The target was an Ig-like domain-containing protein from Parachela: MSAPKFESNLSPKKSEVIEMSGARFLAKVSGNPKPKIQWFKNDEPLVIVDARHSKLHIIEESDGTVGLNFVESAADDDATYKCVATNEHGKAESQCDLMVEAMPEAMKAQFK

The starting design was this nanobody, numbered sequentially along its chain, as is the target: EVQLVESGGGLVQAGGSLRLSCVASGITEDMELVAWYRQPPGNERDWVATIFGDKTAYADSVKGRFTVSRDNAKNTLYLQMNSLEPEDTATYYCWDYQRDIWGQGTLVTVSS

Predicted complex (target, then binder):
Amino acid sequence: MSAPKFESNLSPKKSEVIEMSGARFLAKVSGNPKPKIQWFKNDEPLVIVDARHSKLHIIEESDGTVGLNFVESAADDDATYKCVATNEHGKAESQCDLMVEAMPEAMKAQFK
Amino acid sequence: EVQLVESGGGLVQAGGSLRLSCVASGITEDMELVAWYRQPPGNERDWVATIFGDKTAYADSVKGRFTVSRDNAKNTLYLQMNSLEPEDTATYYCWDYQRDIWGQGTLVTVSS
């Protein structure tokens, strides 16, 4: 029985990418019972409306690996993200920043 | 100080091939979005090709004849130009989007 703990915090702590490129944040969480994971974007609960069509995927593996995978970043993905791990014995959190540089429409058009 | 240097230009007969190189110096981070432009004599600089992460894009006039590639270990961008036509005569420049810097250019002359 143990409170949640980030054995490794979200990494990278900060990532700066150009719009349409990928980004990924990973952490390792321990705790017994296995912690429940909740994600926040700019202090609001992270919402993924349609996981089948979303370019943002939540990573949660049995070995305690948790993370976010941005397959193709958008300008409005620019935010602070927080992972909160909770069980009956406690709570832990880790956060990271994604900065997205917008791409001019003329340049985005090159890749249609 | 970051600098881009193009090389590989020269005189070639129509139907021939050339490979241009763009070597970056003074870089502390990888070039994620880089492009080739060309300026025909007496004309404005025109877009040729872009490489962005794993994605490539080409102007219609060079599609199928030119190939852009990159060697990150050498900080070098390449432009393979095949089936050259007199209309390809221009000074060719490489451009690093993120730093907004240009090379000095390398002259390509295609004779008929």

Every statement about binding here rests on computed assessments of predicted structures, with nothing measured.

Round 1 made the mutation L33→I in the binder's CDR1, and predicted affinity was essentially unchanged. Leucine had rested against target I18 and M107, whereas isoleucine reached only I18. Binder Y97 also lost its contact with target I18 and its hydrogen bond to E101. These losses carried no evident cost, but nothing was gained, so the starting design remained the incumbent.

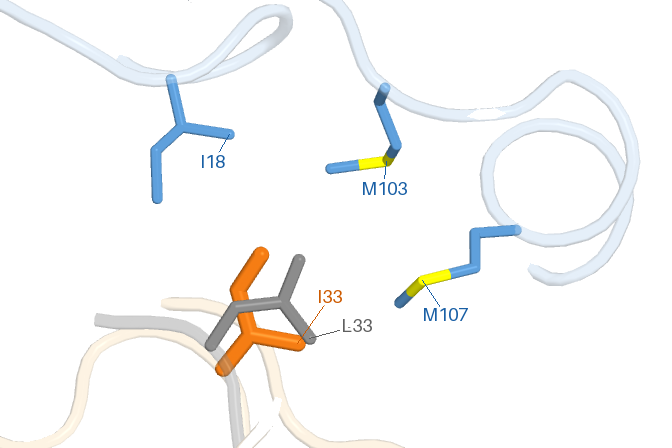
Binder L33→I, with the old side chain in gray, the new one in orange, and target I18, M103 and M107 in blue. Only one of the repeated predictions is pictured each time, with dashes for its possible hydrogen bonds; the discussion ignores those that don't recur across predictions.

Round 2 tried T50→V in CDR2, which decreased predicted affinity. Threonine had hydrogen-bonded to Q110 and leaned on F111, both in a target helix. The variant could not be placed reliably on the target. Since valine has nearly the same shape but a methyl in place of the hydroxyl, losing that hydrogen bond was the likely cause.

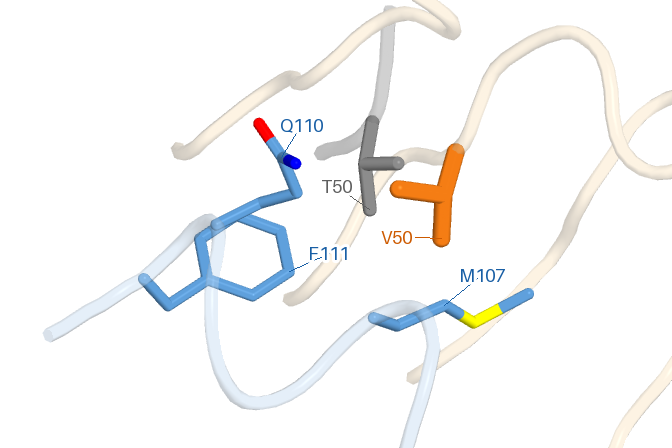
Binder T50→V beside target M107, Q110 and F111.

With Y97→T in CDR3, round 3 saw predicted affinity decrease. The tyrosine had lain across target I18, E101, P104 and M107, forming hydrogen bonds to E101 and the backbone of A102. No dependable pose emerged for the variant. Threonine retains a hydroxyl, but was probably too short to span this surface.

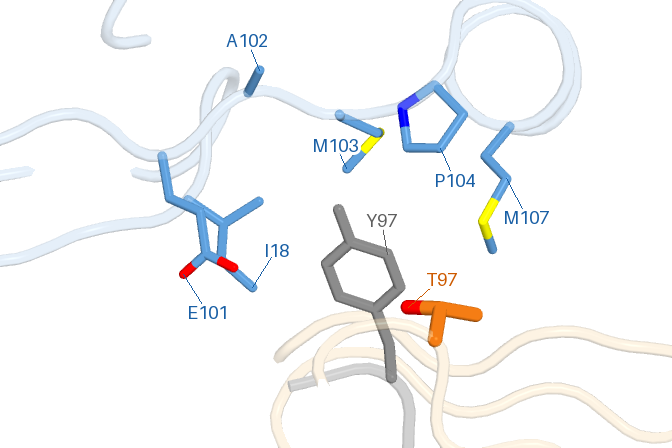
Binder Y97→T with target I18, E101, A102, P104 and M107.

Round 4 introduced F52→W in CDR2, and predicted affinity decreased sharply. Phenylalanine had occupied a hydrophobic patch formed by target I18, M20, M103 and F111. The tryptophan variant had no well-defined binding mode, suggesting that the larger ring system did not fit there.

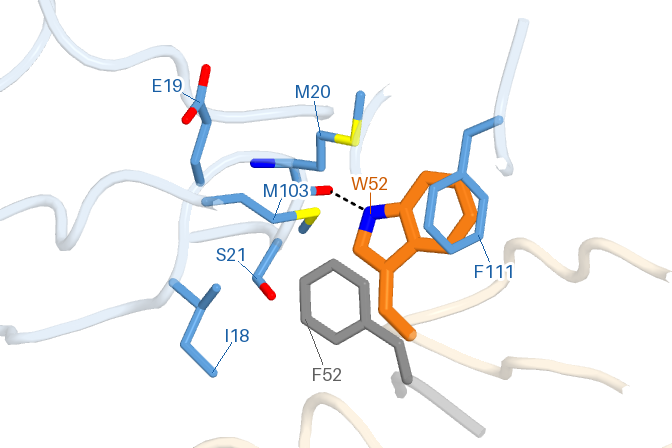
Binder F52→W among target I18, M20, M103 and F111.

Round 5 tested F52→V, and predicted affinity increased. Valine kept the contacts with target I18, M103 and F111 while giving up M20. Around it, binder E32 gained contact with target S21, binder L33 with target M103, and binder K55 with target E72, although binder Y97 lost its hydrogen bond to E101. A compact hydrophobic side chain may have let the neighboring loops settle closer. This variant became the incumbent.

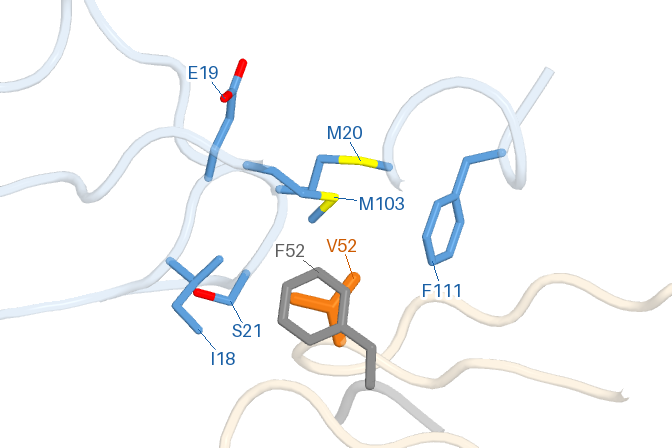
Binder F52→V among target I18, M20, M103 and F111.

In round 6, V52→H decreased predicted affinity. Histidine touched target I18, M20, M103 and F111, just as phenylalanine had, and binder E32 lost its contact with target S21. Reaching more of the patch was therefore not enough. The ring may have restored unwanted bulk while putting polar atoms in nonpolar surroundings, and valine stayed.

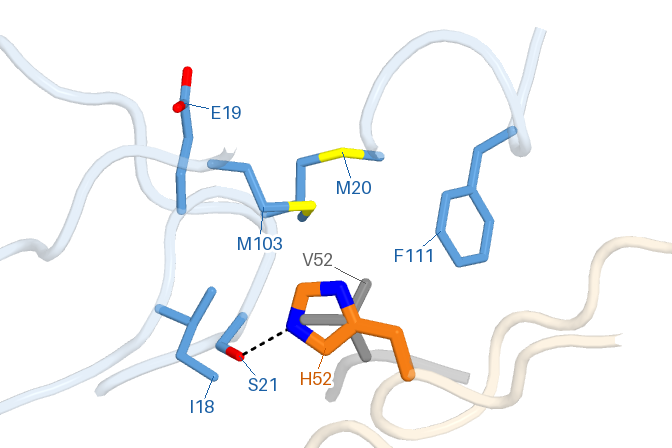
Binder V52→H with target I18, M20, S21, M103 and F111.

Round 7 combined T50→Q and V52→W in CDR2 with Q98→Y in CDR3, producing a large decrease in predicted affinity. In the incumbent, T50 hydrogen-bonded to target Q110, V52 sat in the hydrophobic patch, and Q98 touched target I18. The variant's placement was uncertain. Round 4 made tryptophan a plausible suspect, but the three effects could not be separated.

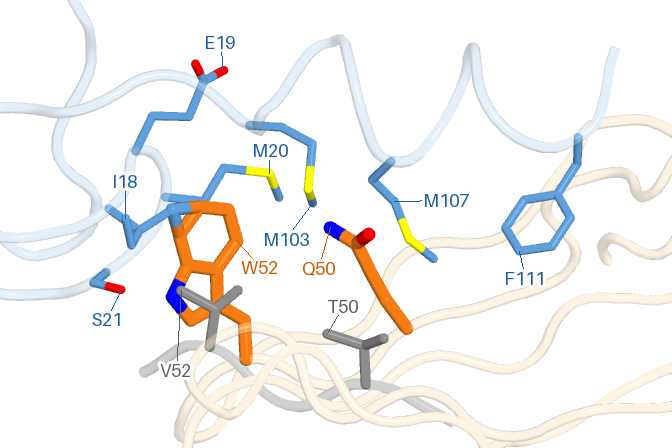
Binder V52→W and T50→Q with target I18, M20, M103, M107 and F111.

The mutation in round 8 was A57→R in CDR2, and predicted affinity decreased steeply. The alanine methyl had been tucked against target Q110 and F111. Arginine yielded no credible complex, probably because a long, charged side chain was hard to accommodate so close to the helix.

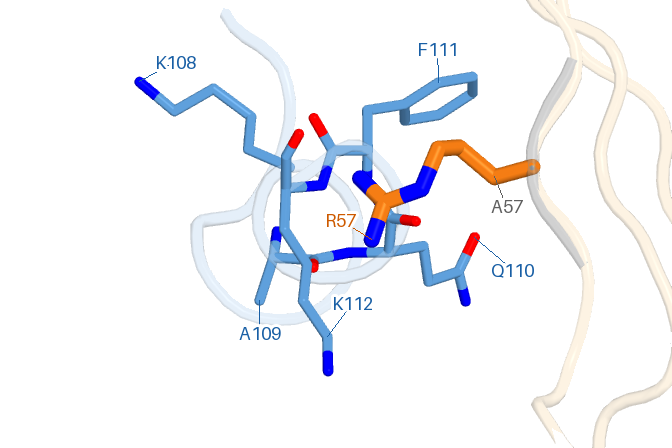
Binder A57→R, laid onto the earlier design's pose, beside target residues K108 through K112.

Round 9 made G53→L, also in CDR2, and brought a large decrease in predicted affinity. Glycine had only grazed target S21, and the leucine variant lacked a reliable pose. That faint contact explained little. The loop may have needed either the space or the backbone flexibility that glycine provides.

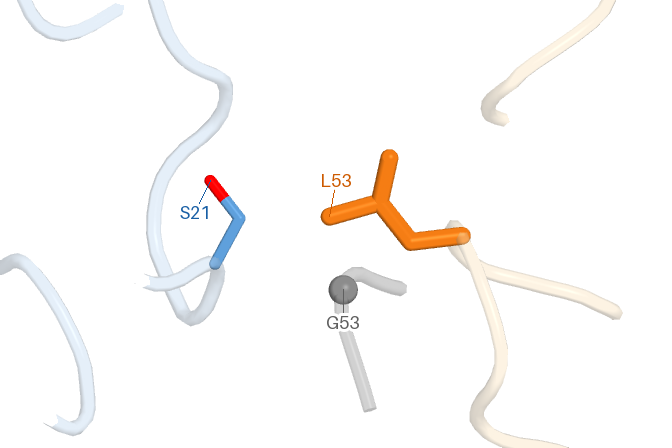
Binder G53→L near target S21.

After T56→S in round 10, predicted affinity stayed about level. Both side chains at this CDR2 position merely brushed target F111, so the threonine methyl appeared to contribute little to the interface. The incumbent kept T56.

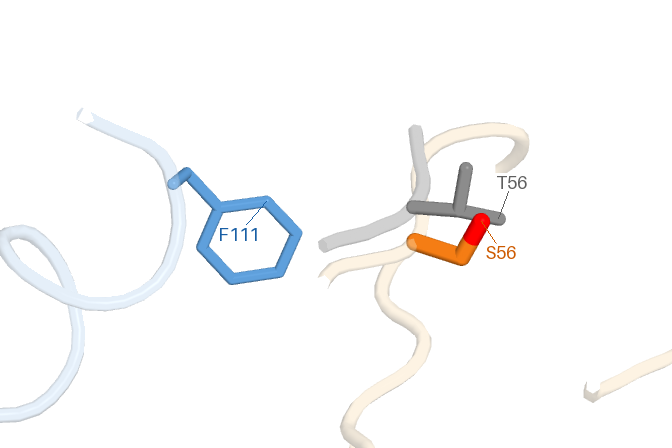
Binder T56→S near target F111.

Round 11 changed all three CDRs through L33→F, G53→S and Y97→H, and predicted affinity decreased greatly. L33 had contacted target I18, M103 and M107, G53 had skirted target S21, and Y97 had covered target I18, P104 and M107. No trustworthy pose was available for comparison. Crowding at 33, a less flexible loop at 53 and a smaller ring at 97 were all possible contributors.

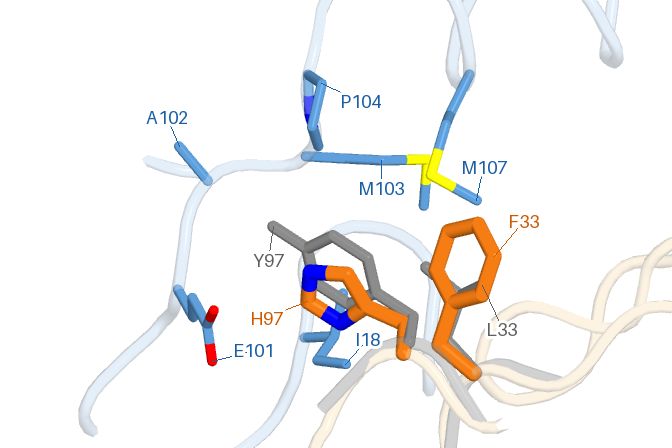
Binder Y97→H and L33→F, laid onto the earlier design's pose, with target I18, E101, M103, P104 and M107.

Round 12 brought together V34→T in CDR1 with D54→R and K55→R in CDR2, and predicted affinity increased. Position 34 made no steady target contact before or after. D54 had made none either, but R54 reached target V71. Binder K55 had hydrogen-bonded to the V71 backbone and touched target E72 and F111. R55 gave up that bond, kept both contacts, and added target M20 and a salt bridge to E72, despite lying near the target's own positively charged K55.

Meanwhile, binder V52 traded target I18 for M20, and binder E32 stopped packing against target S21. A more positive loop plausibly suited the acidic E72, though no single mutation could be credited. All three joined V52 in the new incumbent.

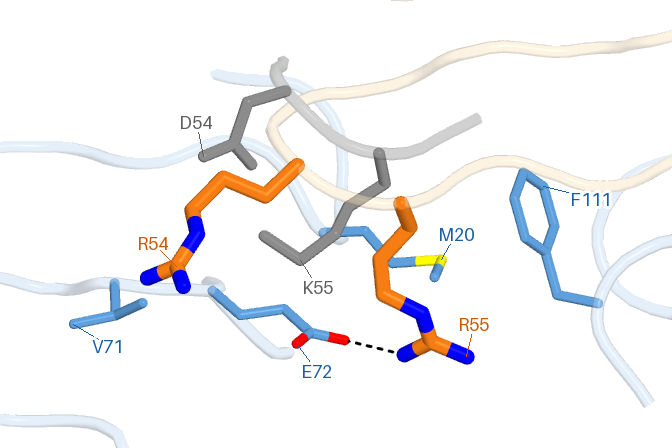
Binder K55→R and D54→R with target M20, V71, E72 and F111.

Round 13 tried A57→F, and predicted affinity decreased markedly. Phenylalanine touched target M20 and F111 but lost alanine's contact with Q110. Binder V52 and R55 both came away from F111, while binder Y97 gained contact with target E101. The ring seemed to displace its neighbors from F111, which, together with round 8, argued for a small residue here.

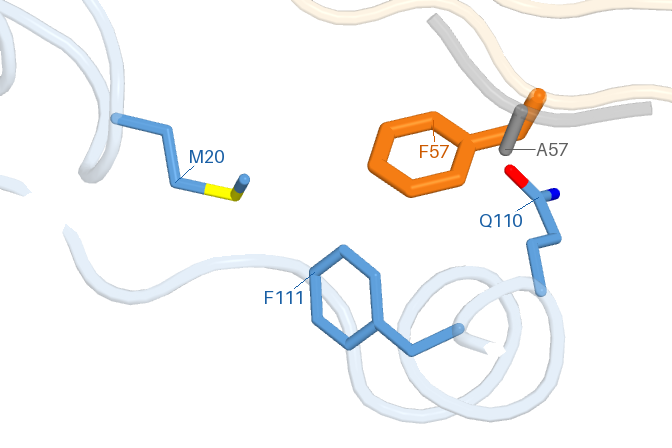
Binder A57→F with target M20, Q110 and F111.

Y97→R, the mutation in round 14, decreased predicted affinity. Arginine kept the contacts with target I18 and P104 and formed a salt bridge to E101, but no longer touched M107. Binder E32 also lost a hydrogen bond to target S21, and binder Q98 parted from I18. The new charge pair apparently could not replace the fit of the aromatic ring.

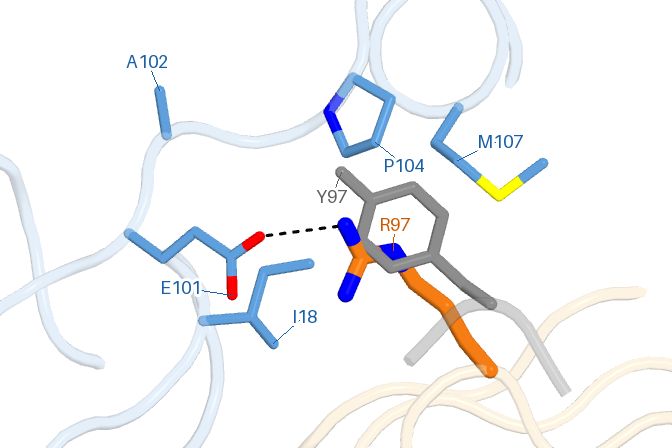
Binder Y97→R with target I18, E101, P104 and M107.

Round 15 combined V52→Y and R55→M with W95→V in CDR3, and a large decrease in predicted affinity followed. V52 had contacted target M20, M103 and F111, R55 had paired with target E72, and W95 had rested on target M107. The variant's binding mode was unresolved. It restored bulk at 52, removed a charge and shrank a hydrophobic side chain, and any of these could have mattered.

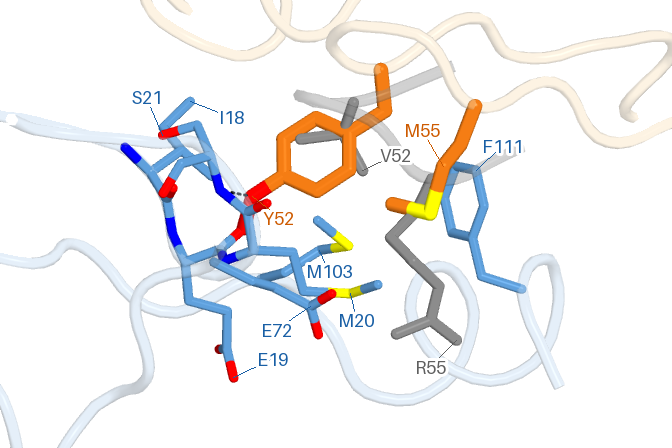
Binder V52→Y and R55→M with target M20, E72, M103 and F111.

Round 16 made E32→Q in CDR1, which increased predicted affinity. Glutamate had lain against target V17 and I18, hydrogen-bonding to S21 and the I18 backbone. Glutamine preserved all of this, packed against S21 as well, and added a hydrogen bond to the backbone of target E16. Its amide can donate to a backbone carbonyl, which a carboxylate cannot, and removing a negative charge near this acidic stretch may also have helped. Although binder R55 lost contact with target M20, the variant became the incumbent.

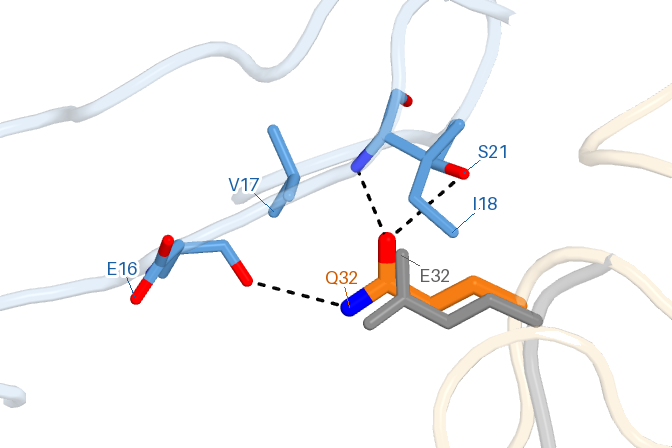
Binder E32→Q alongside target E16, V17, I18 and S21.

Round 17 applied Q32→E, R54→S and T56→I, and predicted affinity decreased. Glutamate forfeited the hydrogen bond to the target's E16 backbone. In the incumbent, R54 touched target V71 and also formed a salt bridge with E72, whereas serine scarcely reached E72. I56, like threonine, only skimmed target F111. Binder R55 regained target M20 and binder Y97 regained target M107, without making up the difference. The result agreed with round 16, although each mutation's share was unknown.

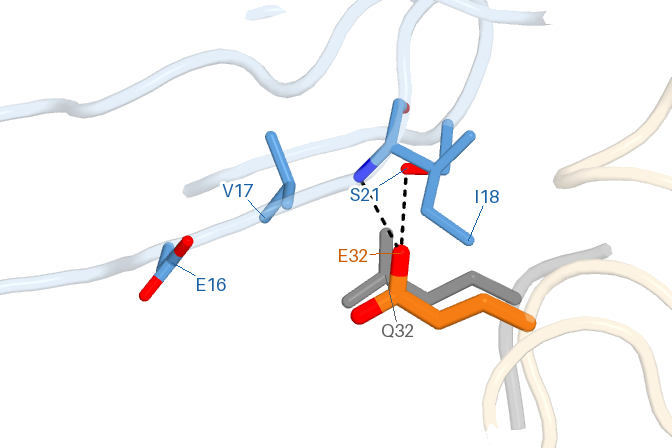
Binder Q32→E alongside target E16, V17, I18 and S21.

The best design was the incumbent from round 16, carrying E32→Q, V34→T, F52→V, D54→R and K55→R. Its predicted affinity was far above that of the starting design, and its interface was modelled with confidence.

Its sequence was: EVQLVESGGGLVQAGGSLRLSCVASGITEDMQLTAWYRQPPGNERDWVATIVGRRTAYADSVKGRFTVSRDNAKNTLYLQMNSLEPEDTATYYCWDYQRDIWGQGTLVTVSS

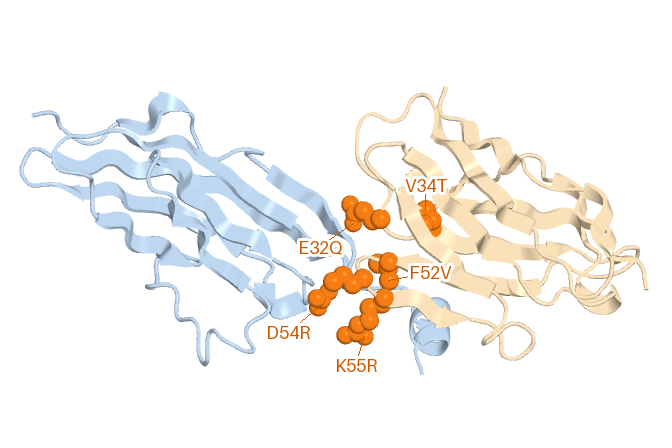
The whole final complex, with the target in pale blue, the binder in pale orange, and side chains that differ from the start as orange spheres.

Overall, the predictions favored a binder that covered the target's hydrophobic surface of I18, M20, M103, M107 and F111 without overfilling it. At binder position 52, compact valine did better than every ring tried. Aliphatic L33 and aromatic W95 covered target M107, with isoleucine tolerated at 33 and W95 never changed alone. Position 97 favored tyrosine over threonine or arginine, with its ring against target I18 and P104 and its hydroxyl available to E101.

Around that core, the predictions favored specific polar partners. These were a neutral amide at binder 32 for the target strand from E16 to I18, and a hydroxyl at binder 50 for target Q110, which framework W47 also engaged. Arginines at binder 54 and 55 paired with target E72, though their benefit was seen only in combination with V34→T. Position 56 tolerated serine. The changes to avoid were bulk at binder 52, 53 and 57, where single mutations caused the largest decreases in predicted affinity, along with removing the T50 hydroxyl, replacing Y97 or returning a negative charge to position 32.